User: The target is an ArsR family transcriptional regulator from Pseudomonadota, possibly just one domain, and the binder is a nanobody.

Target: MKNIENLYKSASKAETKLKSLANSNRLMLLCLLQDAPKDVSSLVTASGLSQSVVSQHLAKLKEADVVTADKEGKSIIYKITDPVTLSILSSLYLAYCYPN

Starting nanobody: EVQLVESGGGLVQPGGSLRLSCAASGVTGKPLIVGWFRQAPGKGREFVATHFNFNGNERTNYADSVKGRFTISRDNAGNSVYLQMNSLRAEDTAVYYCLFFVMESTDGYYLRTYWGQGTQVTVSS

In silico complex, binder last:
């Protein structure tokens, strides 16, 4: 298999990952998840977004393997499961959230 | 418990050099970004230099004001970061803080941010 075909496959995987992050609401939710797992109710309260908007974005992040959803009692708990996403978030936070 | 301790600050004449050290203890995760920020009196904390490391990929970044004069480095054996400061100028006078962004992996992936207490650098004739 030639190197150019492997390059296209890698670029496509990276594109899919970056598209899953390219939304301010999804970045906000990931910011809220970066320090602890949270249920939908907590994310709604902290984000100020509606429950339907939070649920839609969490579903997109889950489909992209960025977060997982685990049932704990009556609650669905979300947590970040992708270290690549967390690495990207750390660079973005340094650039935009910790400037002088 | 994580503790970051800076050292190496002091009083130096313009054109002089200093080497700052930051020793981290209690770190259980993987540092993704380590670096240095500084804060002059009456001003906000500003970026100086960072070292990024993820999956063996490393990159350093410098503020334009310190490029070519300052060099960030890390200890291979431990959680220490250094800042070699050459050709110091009066405008480099500030409290210098080290920063660790650490990825902790437990039941998920989490980002922890740690700051040192600061070390004073004064550049004055």
């Amino acid at each position: 298999m030639k190197n150019i075909e492997n390059l296209y496959k890698s670029a496509s995987k990276a594109e899919t990952k970056l598209k899953s992050l390219a939304n301010s609401n999804r970045l906000m939710l990931l910011c809220l998840l970066q320090d602890a797992p949270k249920d939908v109710s907590s994310l709604v309260t902290a984000s100020g977004l509606s429950q339907s908007v939070v649920s839609q974005h969490l579903a997109k992040l889950k489909e992209a393997d960025v977060v997982t959803a685990d049932k704990e009692g009556k609650s669905i708990i979300y947590k970040i499961t992708d270290p690549v996403t967390l690495s990207i978030l750390s660079s973005l936070y340094l650039a935009y959230c910790y400037p002088n | 418990e994580v503790q970051l301790v800076e050292s190496g600050g002091g009083l130096v004449q313009p054109g002089g050099s200093l080497r700052l050290s930051c020793a981290a203890s209690g770190v259980t995760g993987k540092p993704l970004i380590v670096g240095w920020f500084r804060q002059a009196p009456g001003k906000g904390r500003e970026f100086v230099a960072t070292h990024f490391n993820f999956n063996g990929n490393e990159r350093t970044n410098y503020a334009d004001s310190v490029k070519g004069r300052f060099t960030i480095s890390r200890d291979n054996a431990g959680n220490s970061v250094y800042l070699q400061m050459n050709s110091l100028r009066a405008e480099d006078t500030a409290v210098y803080y080290c920063l660790f962004f650490v990825m902790e992996s437990t039941d998920g992936y989490y980002l922890r941010t740690y700051w040192g207490q600061g070390t004073q650098v004064t550049v004055s004739s």

Where is the site?

Expert: It covers the target's helix from Pro83 to Leu94, the strand at Lys79 and Ile80, the Gln34 to Pro37 stretch and the C-terminal tail. Numbering is sequential along each chain, with no antibody scheme. Every structure and binding outcome here comes from computation, not measurement.

User: Would F52K, N55E and R112S hurt the binder's grip?

Expert: No, they are predicted to improve it, making this mutant the incumbent, the design that later mutations build on. In CDR2, Phe52 only grazes the target's Ser87 and Ser91, whereas Lys52 hydrogen-bonds to both and to the Ser87 backbone. A donor plausibly suits these hydroxyls better than a ring, though no mutation is isolated. Binder position 55 makes no lasting contact either way, and CDR3's Ser112 gives up the arginine's hydrogen bond to the target's Asp35 backbone.

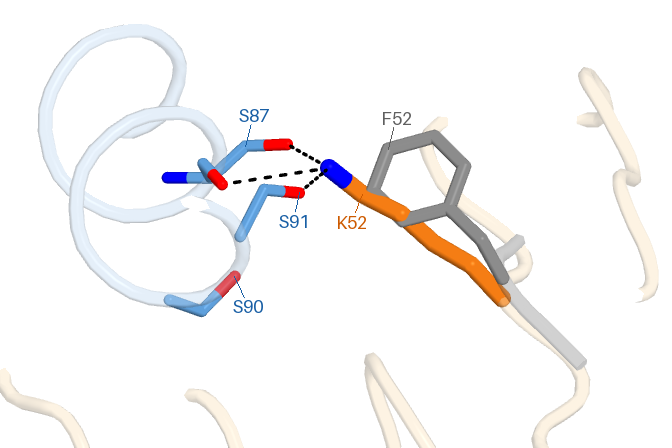
F52K beside the target's Ser87, Ser90 and Ser91, with the old side chain gray, the new one orange and target residues blue. The close-ups each come from a single predicted structure, whose polar contacts are dashed; the description keeps to bonds found in a majority of the models.

User: Do L32P, Y109W and L111F bring about stronger binding than the incumbent's?

Expert: No, predicted binding weakens sharply, with no reliable placement. CDR1's Leu32 normally touches the target's Ser87. In CDR3, Tyr109 and Leu111 form backbone hydrogen bonds with the target's Ile80 and Gln34, respectively. Larger side chains might disturb that pairing, or proline might distort CDR1.

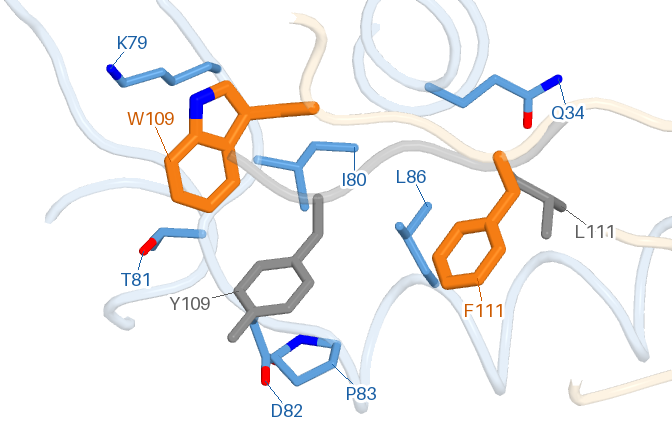
Y109W and L111F overlaid on the earlier pose, near the target's Gln34, Ile80 and Pro83.

User: Relative to the incumbent, is the L32D, Y110R, L111A mutant tighter or looser?

Expert: Much looser in the prediction, and its position is uncertain. The binder's Tyr110 lies along the target's Gln34 to Pro37, and Leu111 against the target's Ser90. Arginine and alanine probably cover these surfaces poorly, while Asp32 brings charge to a former leucine contact.

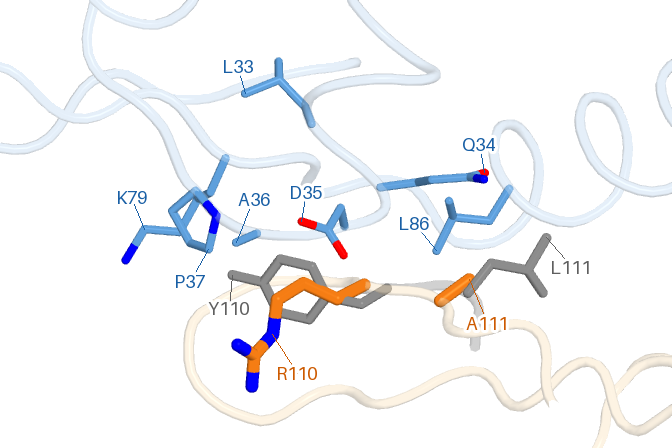
Y110R and L111A near the target's Gln34, Asp35, Ala36 and Pro37.

User: Would L32I, F101Y and Y109N hurt the grip?

Expert: Yes, badly, the prediction says, leaving no trustworthy pose. Asn109 removes a ring from the target's Thr81, Pro83 and Leu86, a plausible cost. CDR3's Phe101, against the target's Ser90, Tyr93 and Leu94, only gains a hydroxyl, and Leu32 becomes its isomer, but neither can be cleared.

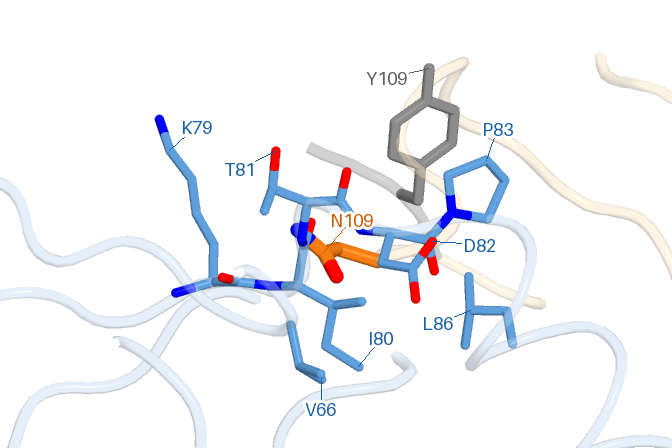
Y109N overlaid on the earlier pose, near the target's Thr81, Pro83 and Leu86.

User: Do I33F, Y110N and L111V strengthen binding?

Expert: No, modelled binding falls steeply and the docking is unresolved. CDR1's Ile33 meets the target's Ser90 and Leu94, where phenylalanine may be too bulky. Smaller residues at binder positions 110 and 111 may also leave gaps.

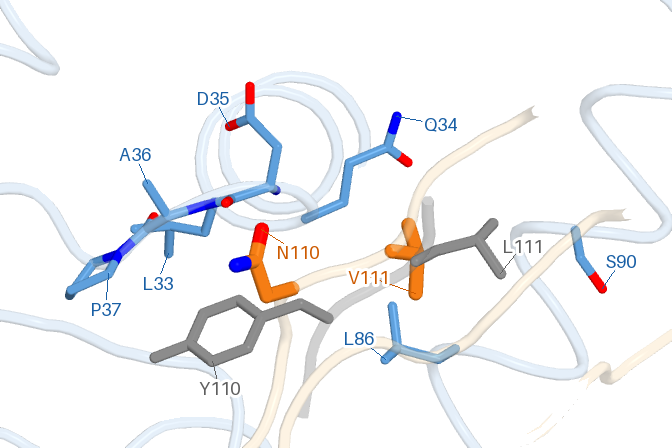
Y110N and L111V overlaid on the earlier pose, near the target's Gln34, Pro37 and Ser90.

User: With F101E and D107G, is the mutant tighter or looser?

Expert: Tighter, as predicted, so it becomes the incumbent. Glu101 trades the ring's contacts with the target's Tyr93 and Leu94 for hydrogen bonds to its Ser90 and Tyr98, hydroxyls that suit a carboxylate. CDR3's Gly107 loses the salt bridge to the target's Lys79 but keeps a backbone hydrogen bond there.

In the framework, Phe37 gains the target's Pro99, and Arg45 hydrogen-bonds to the backbone of the target's Tyr98 and Asn100, while the binder's Ile33 leaves Ser90. Better engagement of the tail may explain the gain, which belongs to the pair.

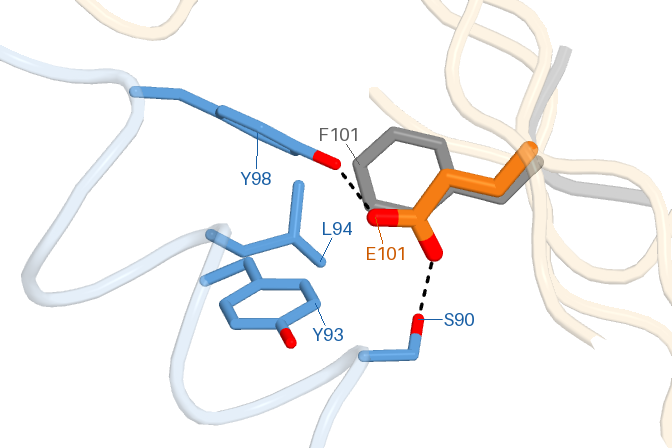
F101E among the target's Ser90, Tyr93, Leu94 and Tyr98.

User: Would L32F and Y109F hurt the grip?

Expert: Yes, a large loss is predicted. Phe109 keeps the tyrosine's contacts, and Phe32 settles against the target's Ser87, which leucine only brushes. Farther away, the binder's Phe37 loses the target's Pro99, and Arg45 swaps its tail hydrogen bonds for simple contact with Tyr98. The local contacts don't explain this shift.

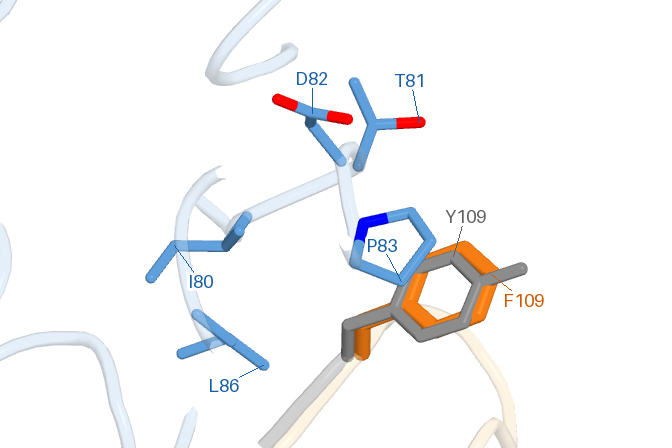
Y109F beside the target's Ile80, Thr81 and Pro83.

User: Do K30D, V102I and T113P bring about stronger binding?

Expert: No, computed binding is far weaker, without a dependable pose. CDR3's Thr113 touches and hydrogen-bonds to the target's Tyr98, and proline lacks its hydroxyl. The binder's Lys30 and Val102 make no lasting target contact but could shape the loops, so the cause is unclear.

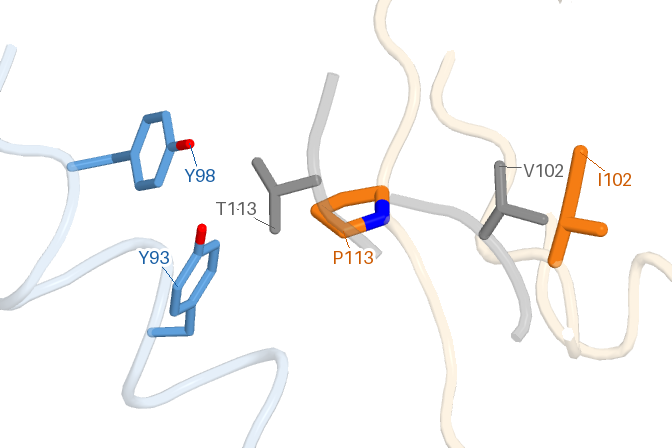
T113P and V102I with the target's Tyr93 and Tyr98.

User: Is the L32I, K52D, E101H mutant tighter or looser?

Expert: Far looser, by prediction, with no credible placement. Asp52 is shorter than lysine and cannot donate to the backbone carbonyl of the target's Ser87. His101 replaces the carboxylate linking the target's Ser90 and Tyr98. Both polar networks are probably disturbed, while Ile32's share is unknown.

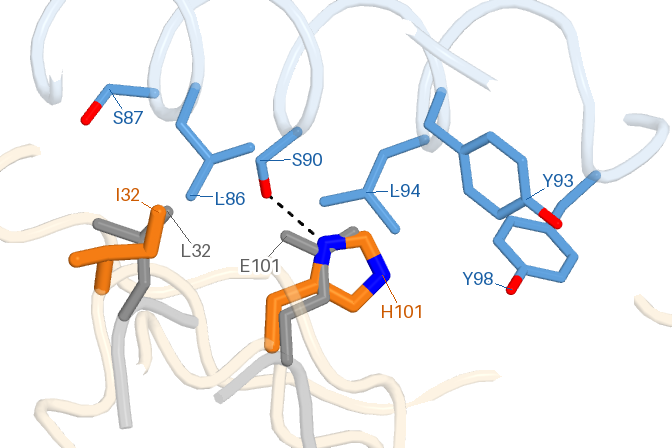
E101H and L32I near the target's Ser87, Ser90 and Tyr98.

User: Would L32F, Y109T and L111S hurt the grip?

Expert: Yes, severely in the model, which finds no convincing pose. The incumbent's Leu111 lies against the target's Leu86, Ser90 and Tyr93, and its Tyr109 against Thr81 and Pro83. Small polar replacements likely lose that packing, although Phe32 also appears in an earlier weakened mutant.

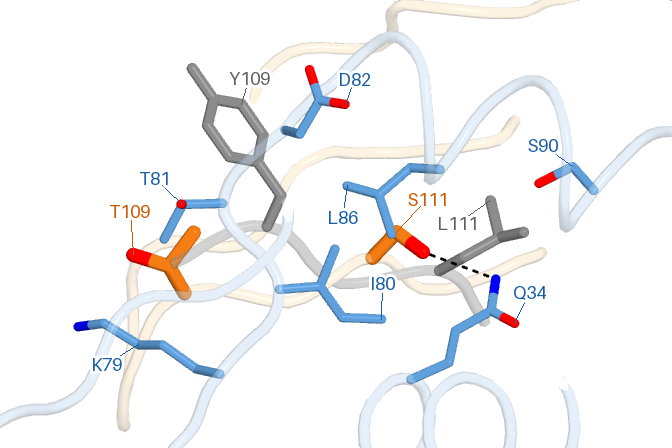
Y109T and L111S near the target's Gln34, Ile80, Thr81 and Leu86.

User: Do I33T, Y109K and Y110R strengthen binding?

Expert: No, it is expected to weaken greatly, and the arrangement is uncertain. Flexible cations replace both neighbouring CDR3 rings, and threonine puts a hydroxyl where Ile33 meets the target's Leu94. Lost nonpolar contact is a reasonable guess.

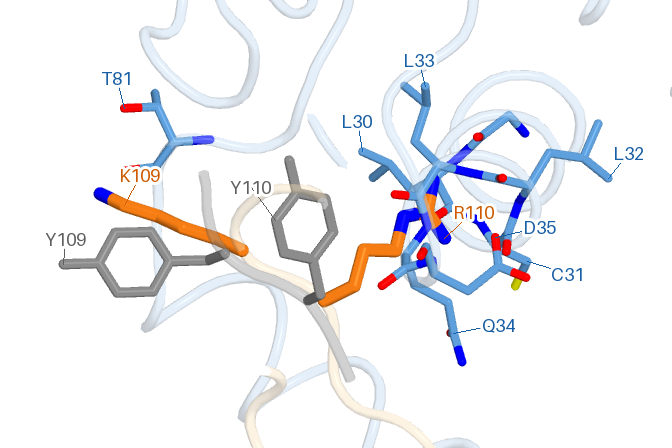
Y110R and Y109K overlaid on the earlier pose, near the target's Gln34, Asp35 and Thr81.

User: Is the E101N, G107Q, T113F mutant tighter or looser?

Expert: Much looser, as modelled. Asn101 still hydrogen-bonds to the target's Ser90 but not Tyr98. Phe113 leaves Tyr98 for the target's Tyr93 and Leu94, and Gln107 loses the backbone bond to its Lys79. The binder's Ile33 and Leu99 gain helix contacts, but Phe37 loses the target's Leu94 and Pro99, and Arg45 its bond to Tyr98. Releasing the tail seems to outweigh the new packing.

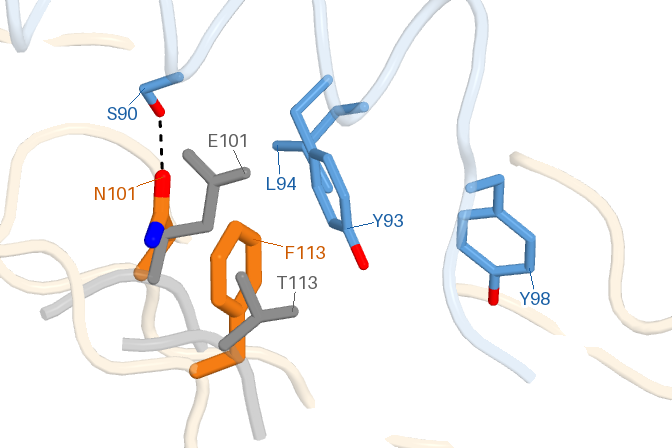
E101N and T113F among the target's Ser90, Tyr93, Leu94 and Tyr98.

User: Would F54L, Y109E and T113A hurt the grip?

Expert: Yes, predicted binding drops heavily, and no pose is dependable. CDR2's Phe54 covers the target's Pro83, Val84 and Ser87, and Tyr109 also touches Pro83. Removing both rings may expose that nonpolar patch, while Ala113 cannot hydrogen-bond to the target's Tyr98 as threonine does.

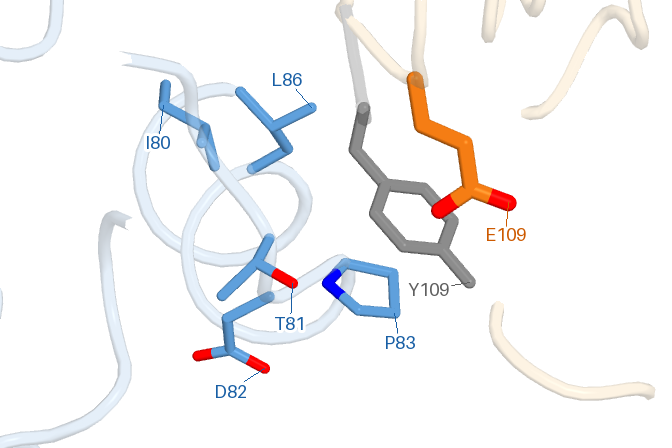
Y109E overlaid on the earlier pose, near the target's Ile80, Thr81 and Pro83.

User: Do L32H and L99W bring about stronger binding?

Expert: No, the prediction is far weaker binding. His32 adds a hydrogen bond to the target's Ser87, which the binder's Met103 now touches too. But CDR3's Trp99 meets the target's Leu94, whereas leucine meets Tyr98. The binder's Phe37 loses Leu94 and Pro99, and Arg45 its bond to Tyr98, so tryptophan may be crowding the framework away.

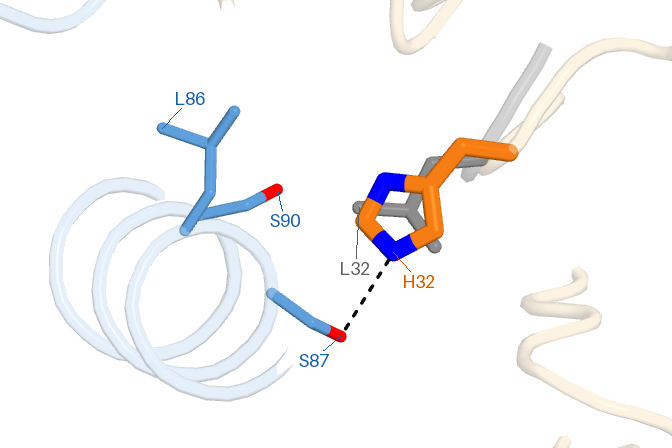
L32H beside the target's Leu86, Ser87 and Ser90.

User: Is the I33Y, G108R, Y110V mutant tighter or looser?

Expert: Predicted to be far looser, with its placement unsettled. CDR3's Gly108 skims the target's Lys79 and Ile80, where arginine could bring crowding and repulsion. Tyr33 adds bulk by the target's Leu94, and Val110 removes the ring along its Gln34 to Pro37.

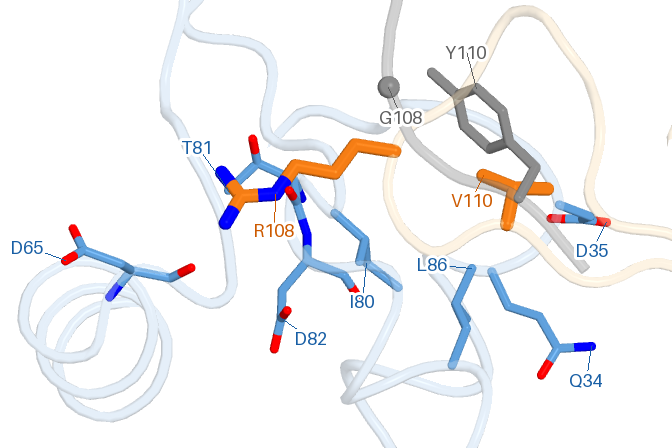
Y110V and G108R overlaid on the earlier pose, near the target's Gln34, Asp35 and Ile80.

User: Would I33D and Y110E hurt the grip?

Expert: Yes, greatly, according to a prediction that yields no reliable complex. Asp33 puts charge where isoleucine touches the target's Leu94, and Glu110 replaces a ring beside the target's acidic Asp35. Either mismatch could be responsible.

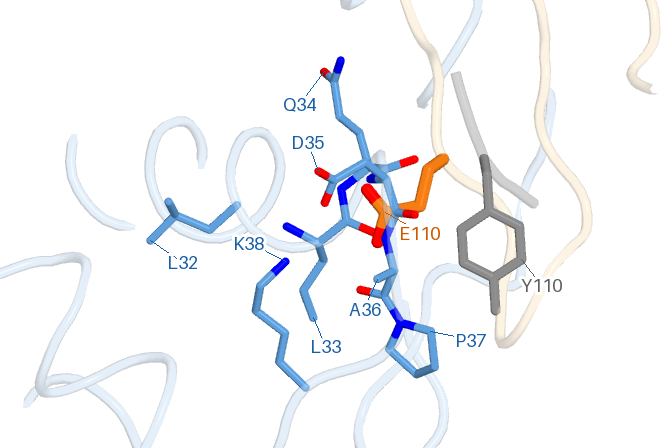
Y110E overlaid on the earlier pose, near the target's Gln34, Asp35 and Pro37.

User: Do F54Y and Y110E strengthen binding?

Expert: No, computed binding is much weaker and the pose doubtful. Glu110 recurs, this time with Ile33 intact, which adds to the suspicion that the lost ring matters. Still, Tyr54's added hydroxyl near the target's Pro83 and Val84 could contribute.

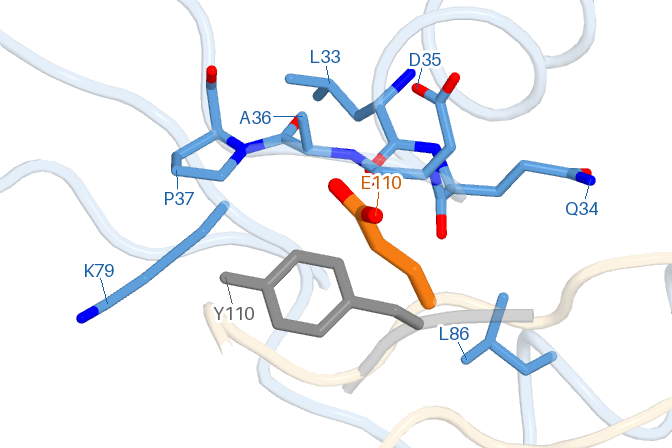
Y110E beside the target's Gln34, Asp35, Ala36 and Pro37.

User: Is the I33V, E104Y, T113P mutant tighter or looser?

Expert: Tighter in the prediction, so it becomes the incumbent. Val33 keeps contact with the target's Leu94, and Pro113 rests against its Tyr98 without threonine's hydrogen bond. CDR3 position 104 has no lasting contact before or after. The binder's Tyr109 gains the target's Leu86, while its Thr50 loses Leu94. These contacts don't clearly explain the gain, but proline is evidently tolerated here, so the earlier T113P loss probably involves K30D or V102I.

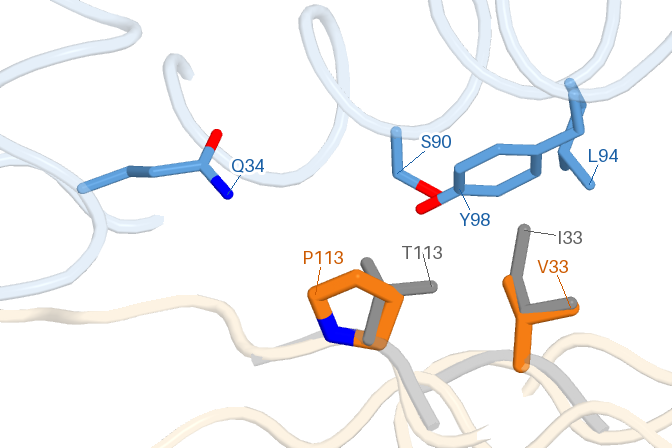
I33V and T113P near the target's Ser90, Leu94 and Tyr98.

User: Which design is best overall?

Expert: This last one, which carries I33V, F52K, N55E, F101E, E104Y, D107G, R112S and T113P. It is predicted to bind far better than the start, with a confidently modelled interface.

Final nanobody: EVQLVESGGGLVQPGGSLRLSCAASGVTGKPLVVGWFRQAPGKGREFVATHKNFEGNERTNYADSVKGRFTISRDNAGNSVYLQMNSLRAEDTAVYYCLFEVMYSTGGYYLSPYWGQGTQVTVSS

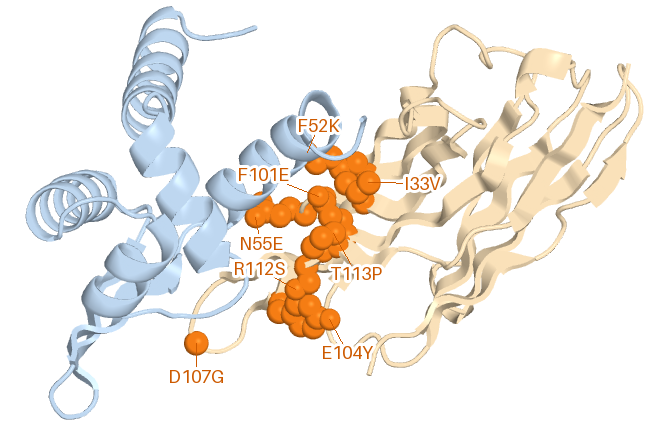
The whole final complex, with the target pale blue, the binder pale orange and side chains that differ from the start as orange spheres.

User: What does this target want from a binder?

Expert: The predictions favor hydrogen-bonding side chains at the target's hydroxyls: the binder's Lys52 for Ser87 and Ser91, and its Glu101 for Ser90 and Tyr98. Nearby they favor nonpolar cover, with Phe54 over the target's Pro83 and Val84, and a modest aliphatic residue at binder position 33 against Leu94.

They also favor keeping CDR3's Tyr109, Tyr110 and Leu111, which offer backbone pairing with the target's Ile80 and Gln34, rings against its Pro83 and Pro37, and a leucine against its Leu86 and Tyr93. The target's tail is best held by the binder's Phe37, Arg45, Leu99, Pro113 and Trp115.

Avoid loosening that tail for a local gain, putting charge or bulk at binder position 33, or replacing Leu32 or residues 109 to 111, since every mutant doing so is predicted to bind far worse. The mutations all come in combinations, so each position's preference remains an inference.